The binder covered a largely helical surface of a putative cytochrome c' from Nitrincola, where a hydrophobic patch of methionine, valine, alanine and glycines was bordered by arginines, lysines and aspartates. All structures and outcomes described here were computed, and none was measured in an experiment.

Target sequence: MKKVALTCLTASLLFGSGMALADAAASVEYRQSVFKVVKWHMDSLGAMARGDVEFNADAAVHHARQVNAMSYMAQEGFGEGTLGGDAKPEIWSNWDQFAGGMERFQEVSGALVVAAEEGSLQALRPAVGQMGQTCRTCHDNFRN

Starting minibinder, 67 residues: MTKEEMYQMMKDDAEKLLALAKESGDEEKIKNVEEFIKRLDYDFENNPNADYEGKKEDINFLKLLFE

Predicted starting complex, target first:
Amino acid sequence: MKKVALTCLTASLLFGSGMALADAAASVEYRQSVFKVVKWHMDSLGAMARGDVEFNADAAVHHARQVNAMSYMAQEGFGEGTLGGDAKPEIWSNWDQFAGGMERFQEVSGALVVAAEEGSLQALRPAVGQMGQTCRTCHDNFRN
Amino acid sequence: MTKEEMYQMMKDDAEKLLALAKESGDEEKIKNVEEFIKRLDYDFENNPNADYEGKKEDINFLKLLFE
Repeated sequence: MKKVALTCLTASLLFGSGMALADAAASVEYRQSVFKVVKWHMDSLGAMARGDVEFNADAAVHHARQVNAMSYMAQEGFGEGTLGGDAKPEIWSNWDQFAGGMERFQEVSGALVVAAEEGSLQALRPAVGQMGQTCRTCHDNFRN
Repeated sequence: MTKEEMYQMMKDDAEKLLALAKESGDEEKIKNVEEFIKRLDYDFENNPNADYEGKKEDINFLKLLFE
């Protein structure tokens, strides 16, 4: 009876220490990966909006939808105790402002999808610009 | 291109955008351009490691609000 209880306690101590360290590093890697996907799709939208590449309405919708999907995944990577990379500690000390910025990311990227679905460059350009400003505001406040 | 040259180019571009925003009377555009200029100036004076390529991307998106 006591041997089984001691074995469980020993395993928990060793497991707990290793899991806590790996979880923090994994969270940093997760959120960095989410933002790389966002950048990939935003670069494509930006190139079309500027006229650097030919406008393609179906491609614009595809890219906008991916940005919107990522906007619902990003905040999960900022759990308590996951400071790292370029993230400022103000994310966690000003969590309500940060979470509000994530909500705005979701709202503006949703509007970007609607604008892309209009099928015109005229509708797409200002929506891409507004998405870029939303990204900049969050970066200025919360990224080194 | 030097840091000083990149700063001056972006400053000149942003001042033109600010004039356009003020002509339009669009308070959100005015705010967006003023915040860009304020951060550009602050980083030029105070942050030797500022990311000027990132700022170039930022102003390129900002320009999309001005047709």

At the start, the binder's third helix laid Phe61 against target Met42, Val128 and Gly132, with binder Leu64 packed alongside. Binder Glu57 and Glu67 formed salt bridges with target Lys39 and Arg125, respectively. From the binder's second helix, Asn32 and Phe36 reached target Arg136.

## Round 1: Arg39Lys

With Arg39Lys in the second helix, the binder was predicted to bind more tightly than the starting design. The arginine had donated a hydrogen bond to the backbone of target Asp140, whereas the lysine rested against that residue. Both put a positive charge near target Lys88, so the contacts did not clearly explain the gain. The mutation was kept.

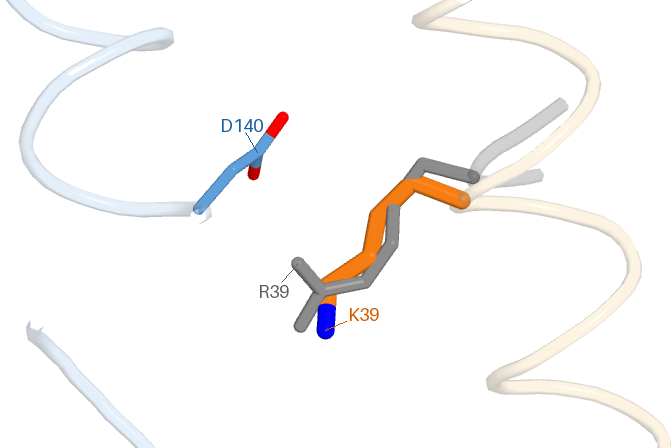
Arg39Lys beside target Asp140, with the old side chain in gray, the new one in orange and the target in blue. Only one of the repeated predictions is pictured each time, with dashes for its possible hydrogen bonds; the text follows the consensus of the predictions, so the two can differ.

## Round 2: Glu57Ser + Lys63Pro + Phe66Leu

Glu57Ser + Lys63Pro + Phe66Leu, all in the third helix, gave a design predicted to bind more tightly than the best so far. Binder Glu57 had paired with target Lys39 but also lay near the negative target Asp43. Serine only grazed the lysine, giving up both the salt bridge and the possible repulsion. Binder positions 63 and 66 had no lasting target contact before or after.

Elsewhere, binder Asn32 gained hydrogen bonds to target Gln133 and Arg136, and binder Asp51 came near the like-charged target Asp86. Binder Leu62, Leu64 and Leu65 lost their packing against target Gln133, Arg125 and Pro126, respectively. The binder may have settled differently, though no single mutation could be credited. All three were carried forward.

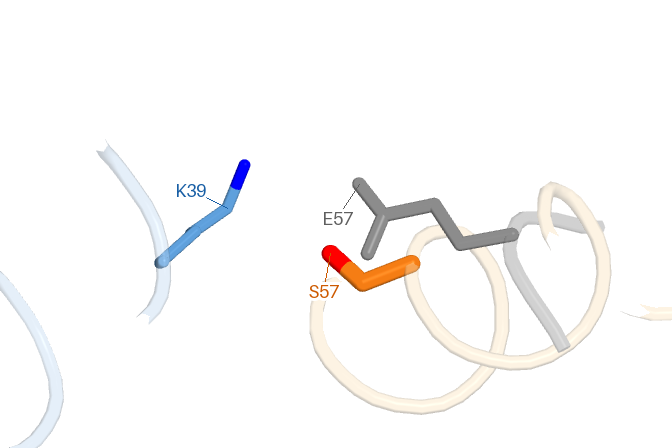
Glu57Ser shown with target Lys39.

## Round 3: Lys38Glu

Lys38Glu left predicted binding about the same as for the best design so far. Neither side chain at this second-helix position held a contact with the target, which probably explained why reversing the charge mattered so little. The variant was not adopted.

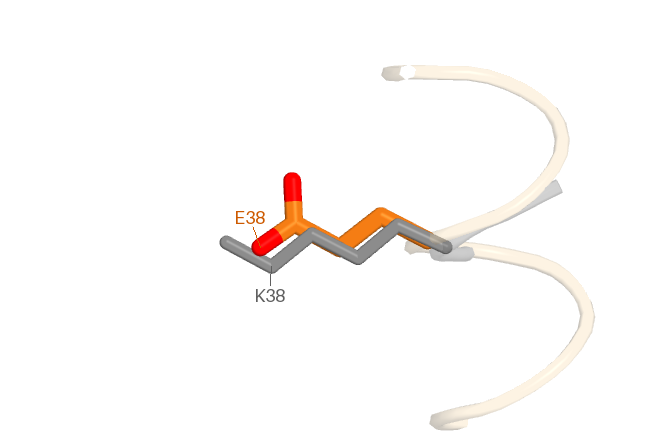
Lys38Glu, with no target residue near enough to draw.

## Round 4: Ala50Gln + Asn60Gln + Phe61Asn

The combination Ala50Gln + Asn60Gln + Phe61Asn was predicted to bind far more weakly and was dropped. Binder Ala50 had brushed target Asn144, binder Asn60 had made a backbone hydrogen bond with target Arg50, and binder Phe61 had covered the hydrophobic patch. The variant could not be placed reliably, leaving its contacts unknown. Replacing the aromatic ring with a small amide was a plausible cause, but that change was not isolated.

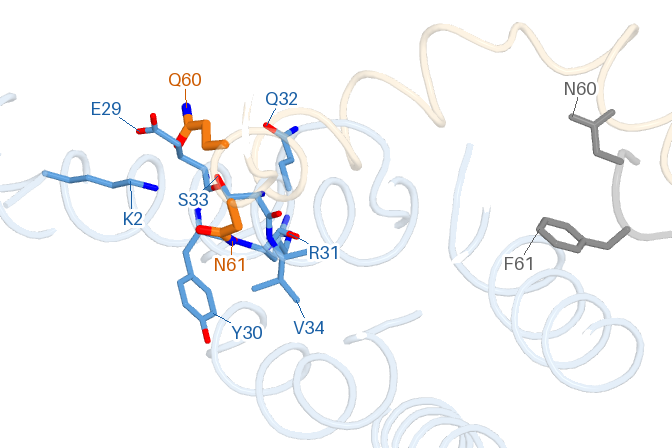
Phe61Asn and Asn60Gln laid onto the earlier design's pose, with target residues including Tyr30, Arg31 and Gln32.

## Round 5: Ala19Glu

After Ala19Glu, the binder was expected to bind about as tightly as before. This first-helix position made no persistent contact with the target as either residue, so the added charge seemingly had no partner there. The best design so far kept its alanine.

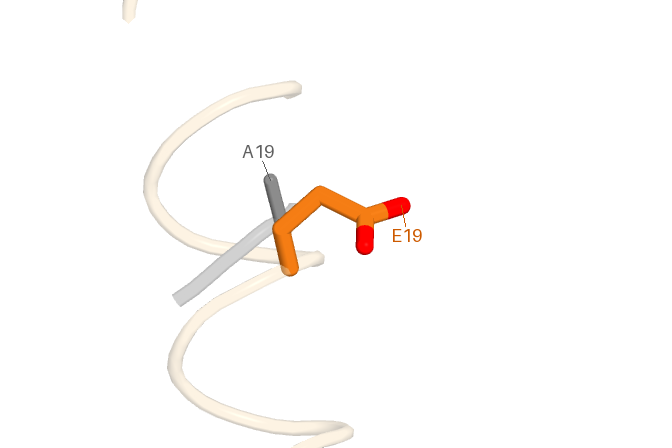
Ala19Glu, with no part of the target within drawing range.

## Round 6: Asp58Trp + Asn60Tyr + Phe61Asp

Asp58Trp + Asn60Tyr + Phe61Asp sharply weakened predicted binding and was set aside. In the best design so far, binder Asp58 lay against target Arg136, hydrogen-bonded to target His139 and formed a salt bridge with target Arg143. Tryptophan removed that charge, while aspartate at binder position 61 offered a charge to the hydrophobic patch. Either could have hurt, as could the bulky tyrosine, but no dependable complex emerged to distinguish them.

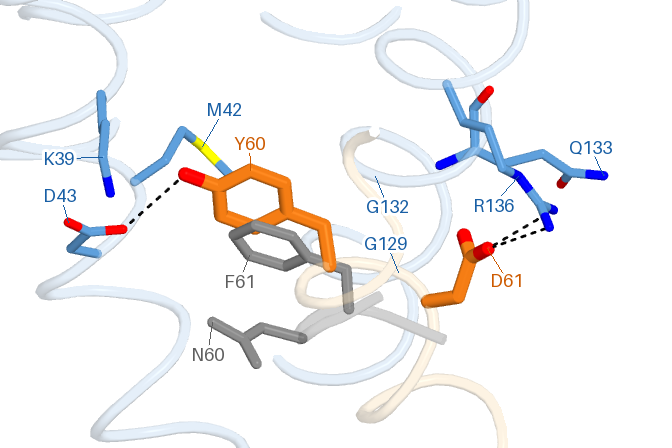
Phe61Asp and Asn60Tyr with target residues including Met42, Asp43, Gly132 and Arg136.

## Round 7: Asp51Thr + Gly54Asn + Glu67Asp

A variant carrying Asp51Thr + Gly54Asn + Glu67Asp was predicted to bind much more weakly. From a binder loop, Asp51 had formed a salt bridge with target Arg143 and a backbone-to-backbone hydrogen bond with target Asn144. Binder Gly54 had lightly touched the same arginine, and binder Glu67 had paired with target Arg125. Lost charge, crowding at the former glycine and a shorter terminal side chain may all have contributed, although the variant's position was uncertain. None of these mutations was kept.

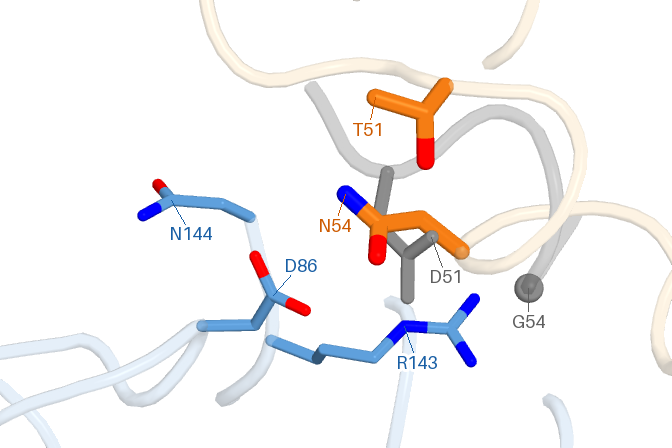
Asp51Thr and Gly54Asn superimposed on the earlier pose, with target Asp86, Arg143 and Asn144.

## Round 8: Phe36Glu + Gly54Tyr + Phe61Thr

Predicted binding fell steeply with Phe36Glu + Gly54Tyr + Phe61Thr, and the best design so far stood. The binder lost the rings that had rested on target Arg136 and on the hydrophobic patch, and gained a large one where glycine had approached target Arg143. No trustworthy arrangement was found, so lost packing and new crowding remained only likely explanations.

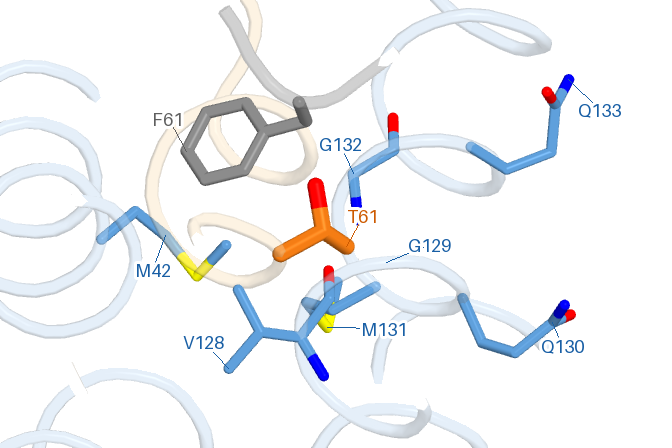
Phe61Thr laid onto the earlier pose, with target residues including Met42, Val128 and Gly132.

## Round 9: Lys39Asp + Phe61Glu + Leu64Gly

With Lys39Asp + Phe61Glu + Leu64Gly, the binder was predicted to bind far more weakly. Binder Leu64 had nestled against target Ala49, Arg50, Val128 and Gly129, so changing it together with Phe61 stripped out the hydrophobic center of the binding face. Binder Lys39, by then hydrogen-bonded to the backbone of target Asp140, became an acid that this aspartate might repel. The variant had no well-defined binding mode and was discarded.

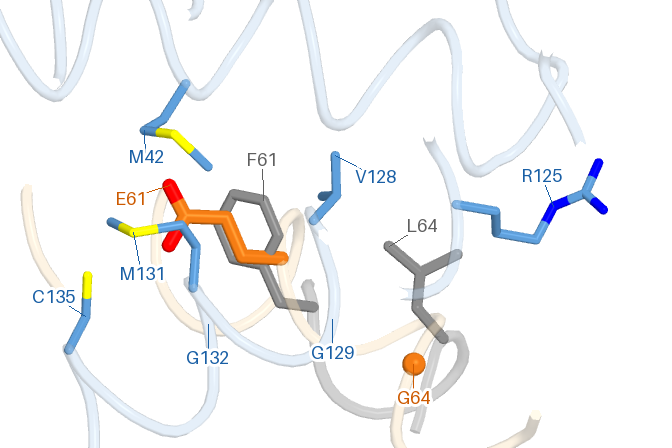
Phe61Glu and Leu64Gly with target residues including Met42, Val128, Gly129 and Gly132.

## Round 10: Asn49Asp + Ala50Phe + Asn60Leu

Asn49Asp + Ala50Phe + Asn60Leu brought a large loss in predicted binding and went no further. Binder Asn49 had skimmed target Asp86 and Asn144, and binder Ala50 had skimmed the latter. An acid near the target's aspartate, extra bulk in the loop, or disturbance of the backbone hydrogen bond between binder Asn60 and target Arg50 could each have been responsible. The modelled complex was too uncertain to say.

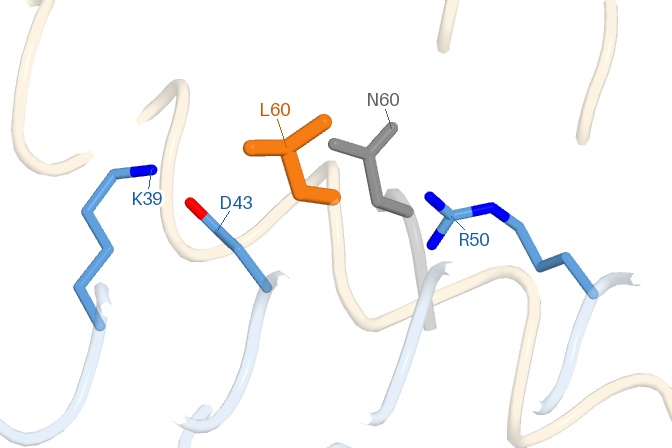
Asn60Leu with target Lys39, Asp43 and Arg50.

## Round 11: Asn47Arg

The loop mutant Asn47Arg was predicted to bind much more weakly than the best design so far and was not retained. The asparagine had made only glancing contact with target Asn144, and the variant could not be positioned with confidence. So slight a contact did not explain so large a loss, though the asparagine may have helped shape the binder's loop.

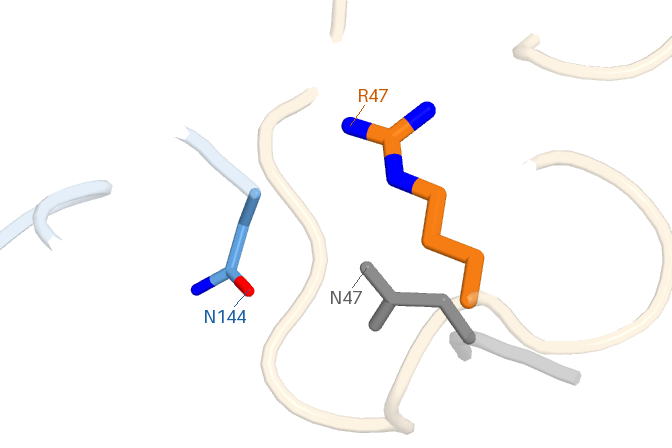
Asn47Arg overlaid on the earlier pose beside target Asn144.

## Round 12: Leu64Gln

Leu64Gln alone made predicted binding far weaker. The leucine had fitted against target Ala49, Arg50, Val128 and Gly129, whereas the glutamine variant found no convincing fit. Because glutamine is similar in size but polar, the result suggested that this spot needed a nonpolar side chain. Leucine stayed.

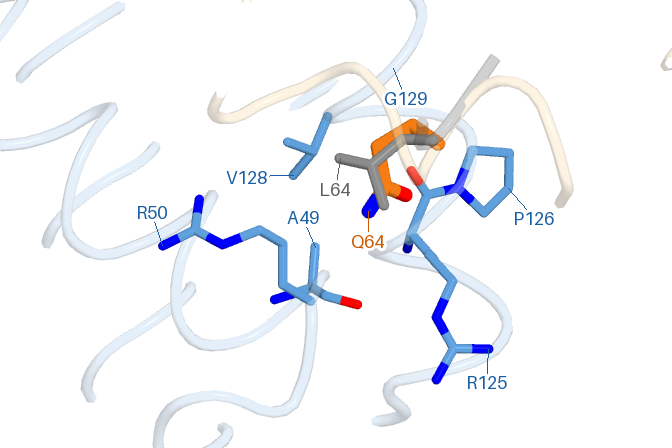
Leu64Gln with target residues including Ala49, Arg50, Val128 and Gly129.

## Round 13: Asp58Glu

The binder bearing Asp58Glu was predicted to bind far more weakly. The aspartate had engaged target Arg136, His139 and Arg143 while lying near target Asp140, but with glutamate the binder had no reliable placement. The charge was unchanged, so the extra methylene probably carried the carboxylate out of a closely fitted site. The aspartate was retained.

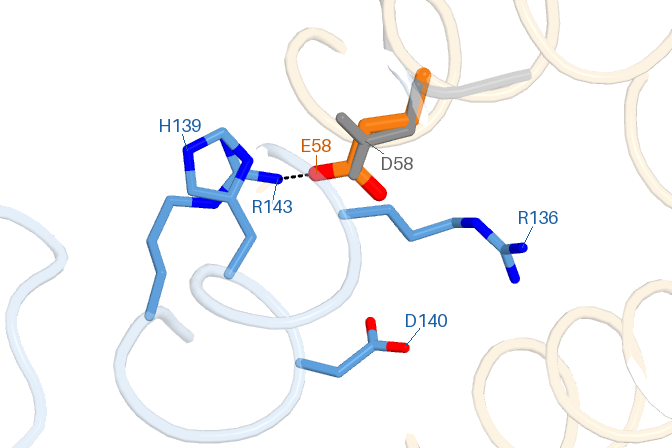
Asp58Glu among target Arg136, His139, Asp140 and Arg143.

## Round 14: Lys39Asn + Ala50His + Asp58Tyr

For Lys39Asn + Ala50His + Asp58Tyr, the prediction was much weaker binding, and the set was rejected. Tyrosine could not reproduce the salt bridge from binder Asp58 to target Arg143, a likely cost at a position already shown to be sensitive. The other mutations, near target Asp140 and Asn144, may have added to it, but the new contacts could not be established.

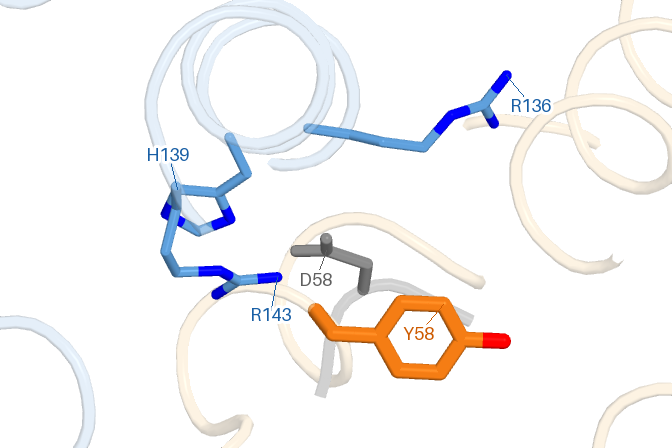
Asp58Tyr laid onto the earlier pose, with target Arg136, His139 and Arg143.

## Round 15: Glu67Asp

Glu67Asp, at the binder's C-terminus, yielded a design predicted to bind more weakly. The salt bridge to target Arg125 survived, but binder Leu65 lost its packing against target Gln130. The shorter acid may have shifted the end of the helix in reaching its partner. Glutamate remained in the best design so far.

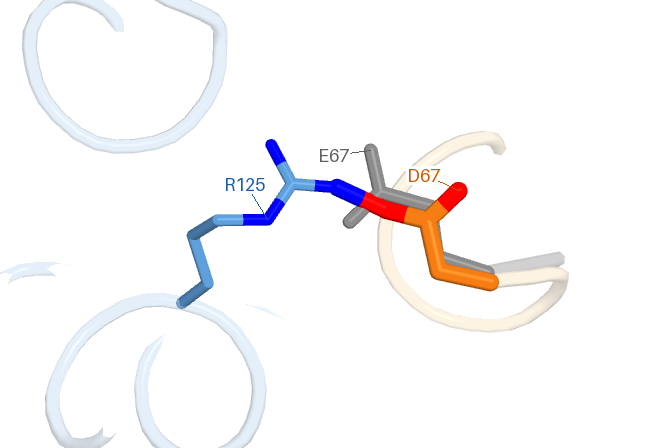
Glu67Asp next to target Arg125.

## Round 16: Met10Leu + Lys38Glu + Leu62Ile

With Met10Leu + Lys38Glu + Leu62Ile, the binder was predicted to bind more tightly, and this became the best design so far. Binder positions 10 and 38 had no sustained target contact, and position 62 only grazed target Arg136 as either residue, so the contacts did not account for the gain. Lys38Glu alone had changed little, hinting that the hydrophobic swaps improved packing within the binder, but neither was tested separately.

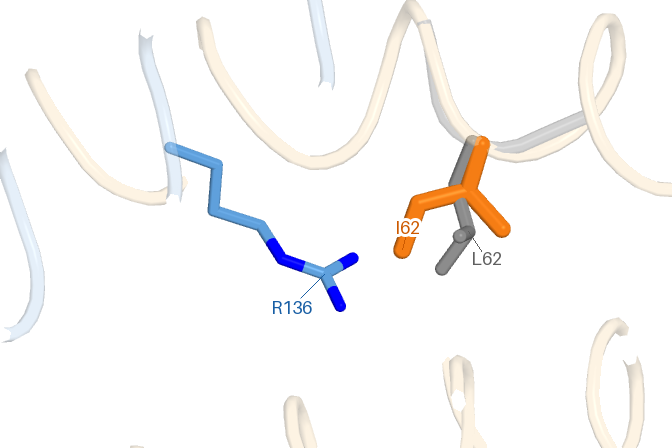
Leu62Ile near target Arg136.

## Round 17: Asn32Met + Asp58Thr + Glu67Phe

Asn32Met + Asp58Thr + Glu67Phe was predicted to bind far more weakly than the round 16 design and was not kept. The replaced side chains had supplied hydrogen bonds to target Gln133, Arg136 and His139 and salt bridges to target Arg143 and Arg125. No credible complex was obtained, plausibly because polar anchors across the interface disappeared together.

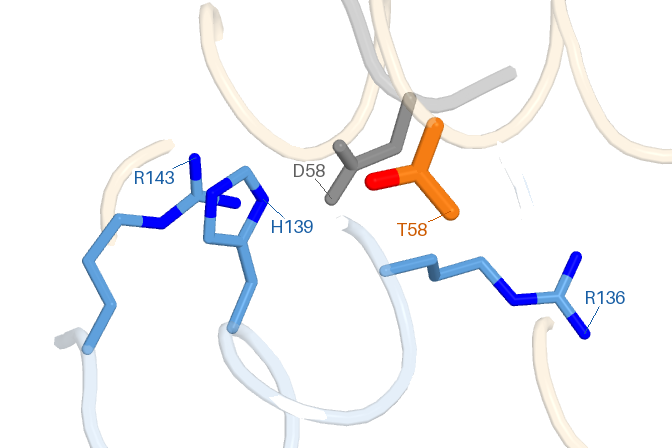
Asp58Thr superimposed on the earlier pose, with target Arg136, His139 and Arg143.

## The final design

The best design overall came from round 16 and was predicted to bind far more tightly than the start. It carried Met10Leu + Lys38Glu + Arg39Lys + Glu57Ser + Leu62Ile + Lys63Pro + Phe66Leu.

Final sequence: MTKEEMYQMLKDDAEKLLALAKESGDEEKIKNVEEFIEKLDYDFENNPNADYEGKKSDINFIPLLLE

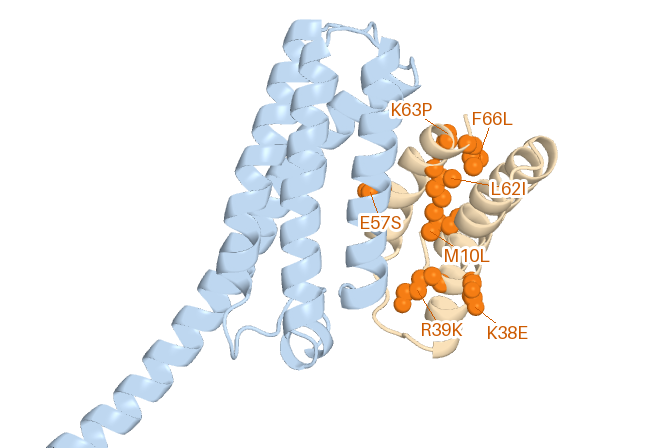
The final complex, with the target in pale blue, the binder in pale orange and side chains that differ from the start as orange spheres.

## What this target wanted from a binder

The predictions favored a nonpolar center, with binder Phe61 and Leu64 covering target Met42, Ala49, Val128, Gly129 and Gly132. The evidence for leucine was direct, whereas Phe61 was only ever replaced alongside other residues. They also favored acids of particular lengths: aspartate at binder position 58 for target His139 and Arg143, and glutamate at binder position 67 for target Arg125.

In the final model, binder Asn32 and Phe36 supported this center at target Arg136, binder Lys39 at target Asp140, and binder Asp51 and Gly54 at target Arg143. Binder Asn60 met target Arg50, and binder Leu65 lay on target Gly129 and Gln133. Among these, only position 39 was tested alone, with lysine preferred to arginine.

Predicted gains came from mutations at the rim of the interface or away from it. The predictions argued against polar or charged residues at binder positions 61 and 64, against resizing or removing the acids at 58 and 67, and against arginine in place of the binder's loop residue Asn47.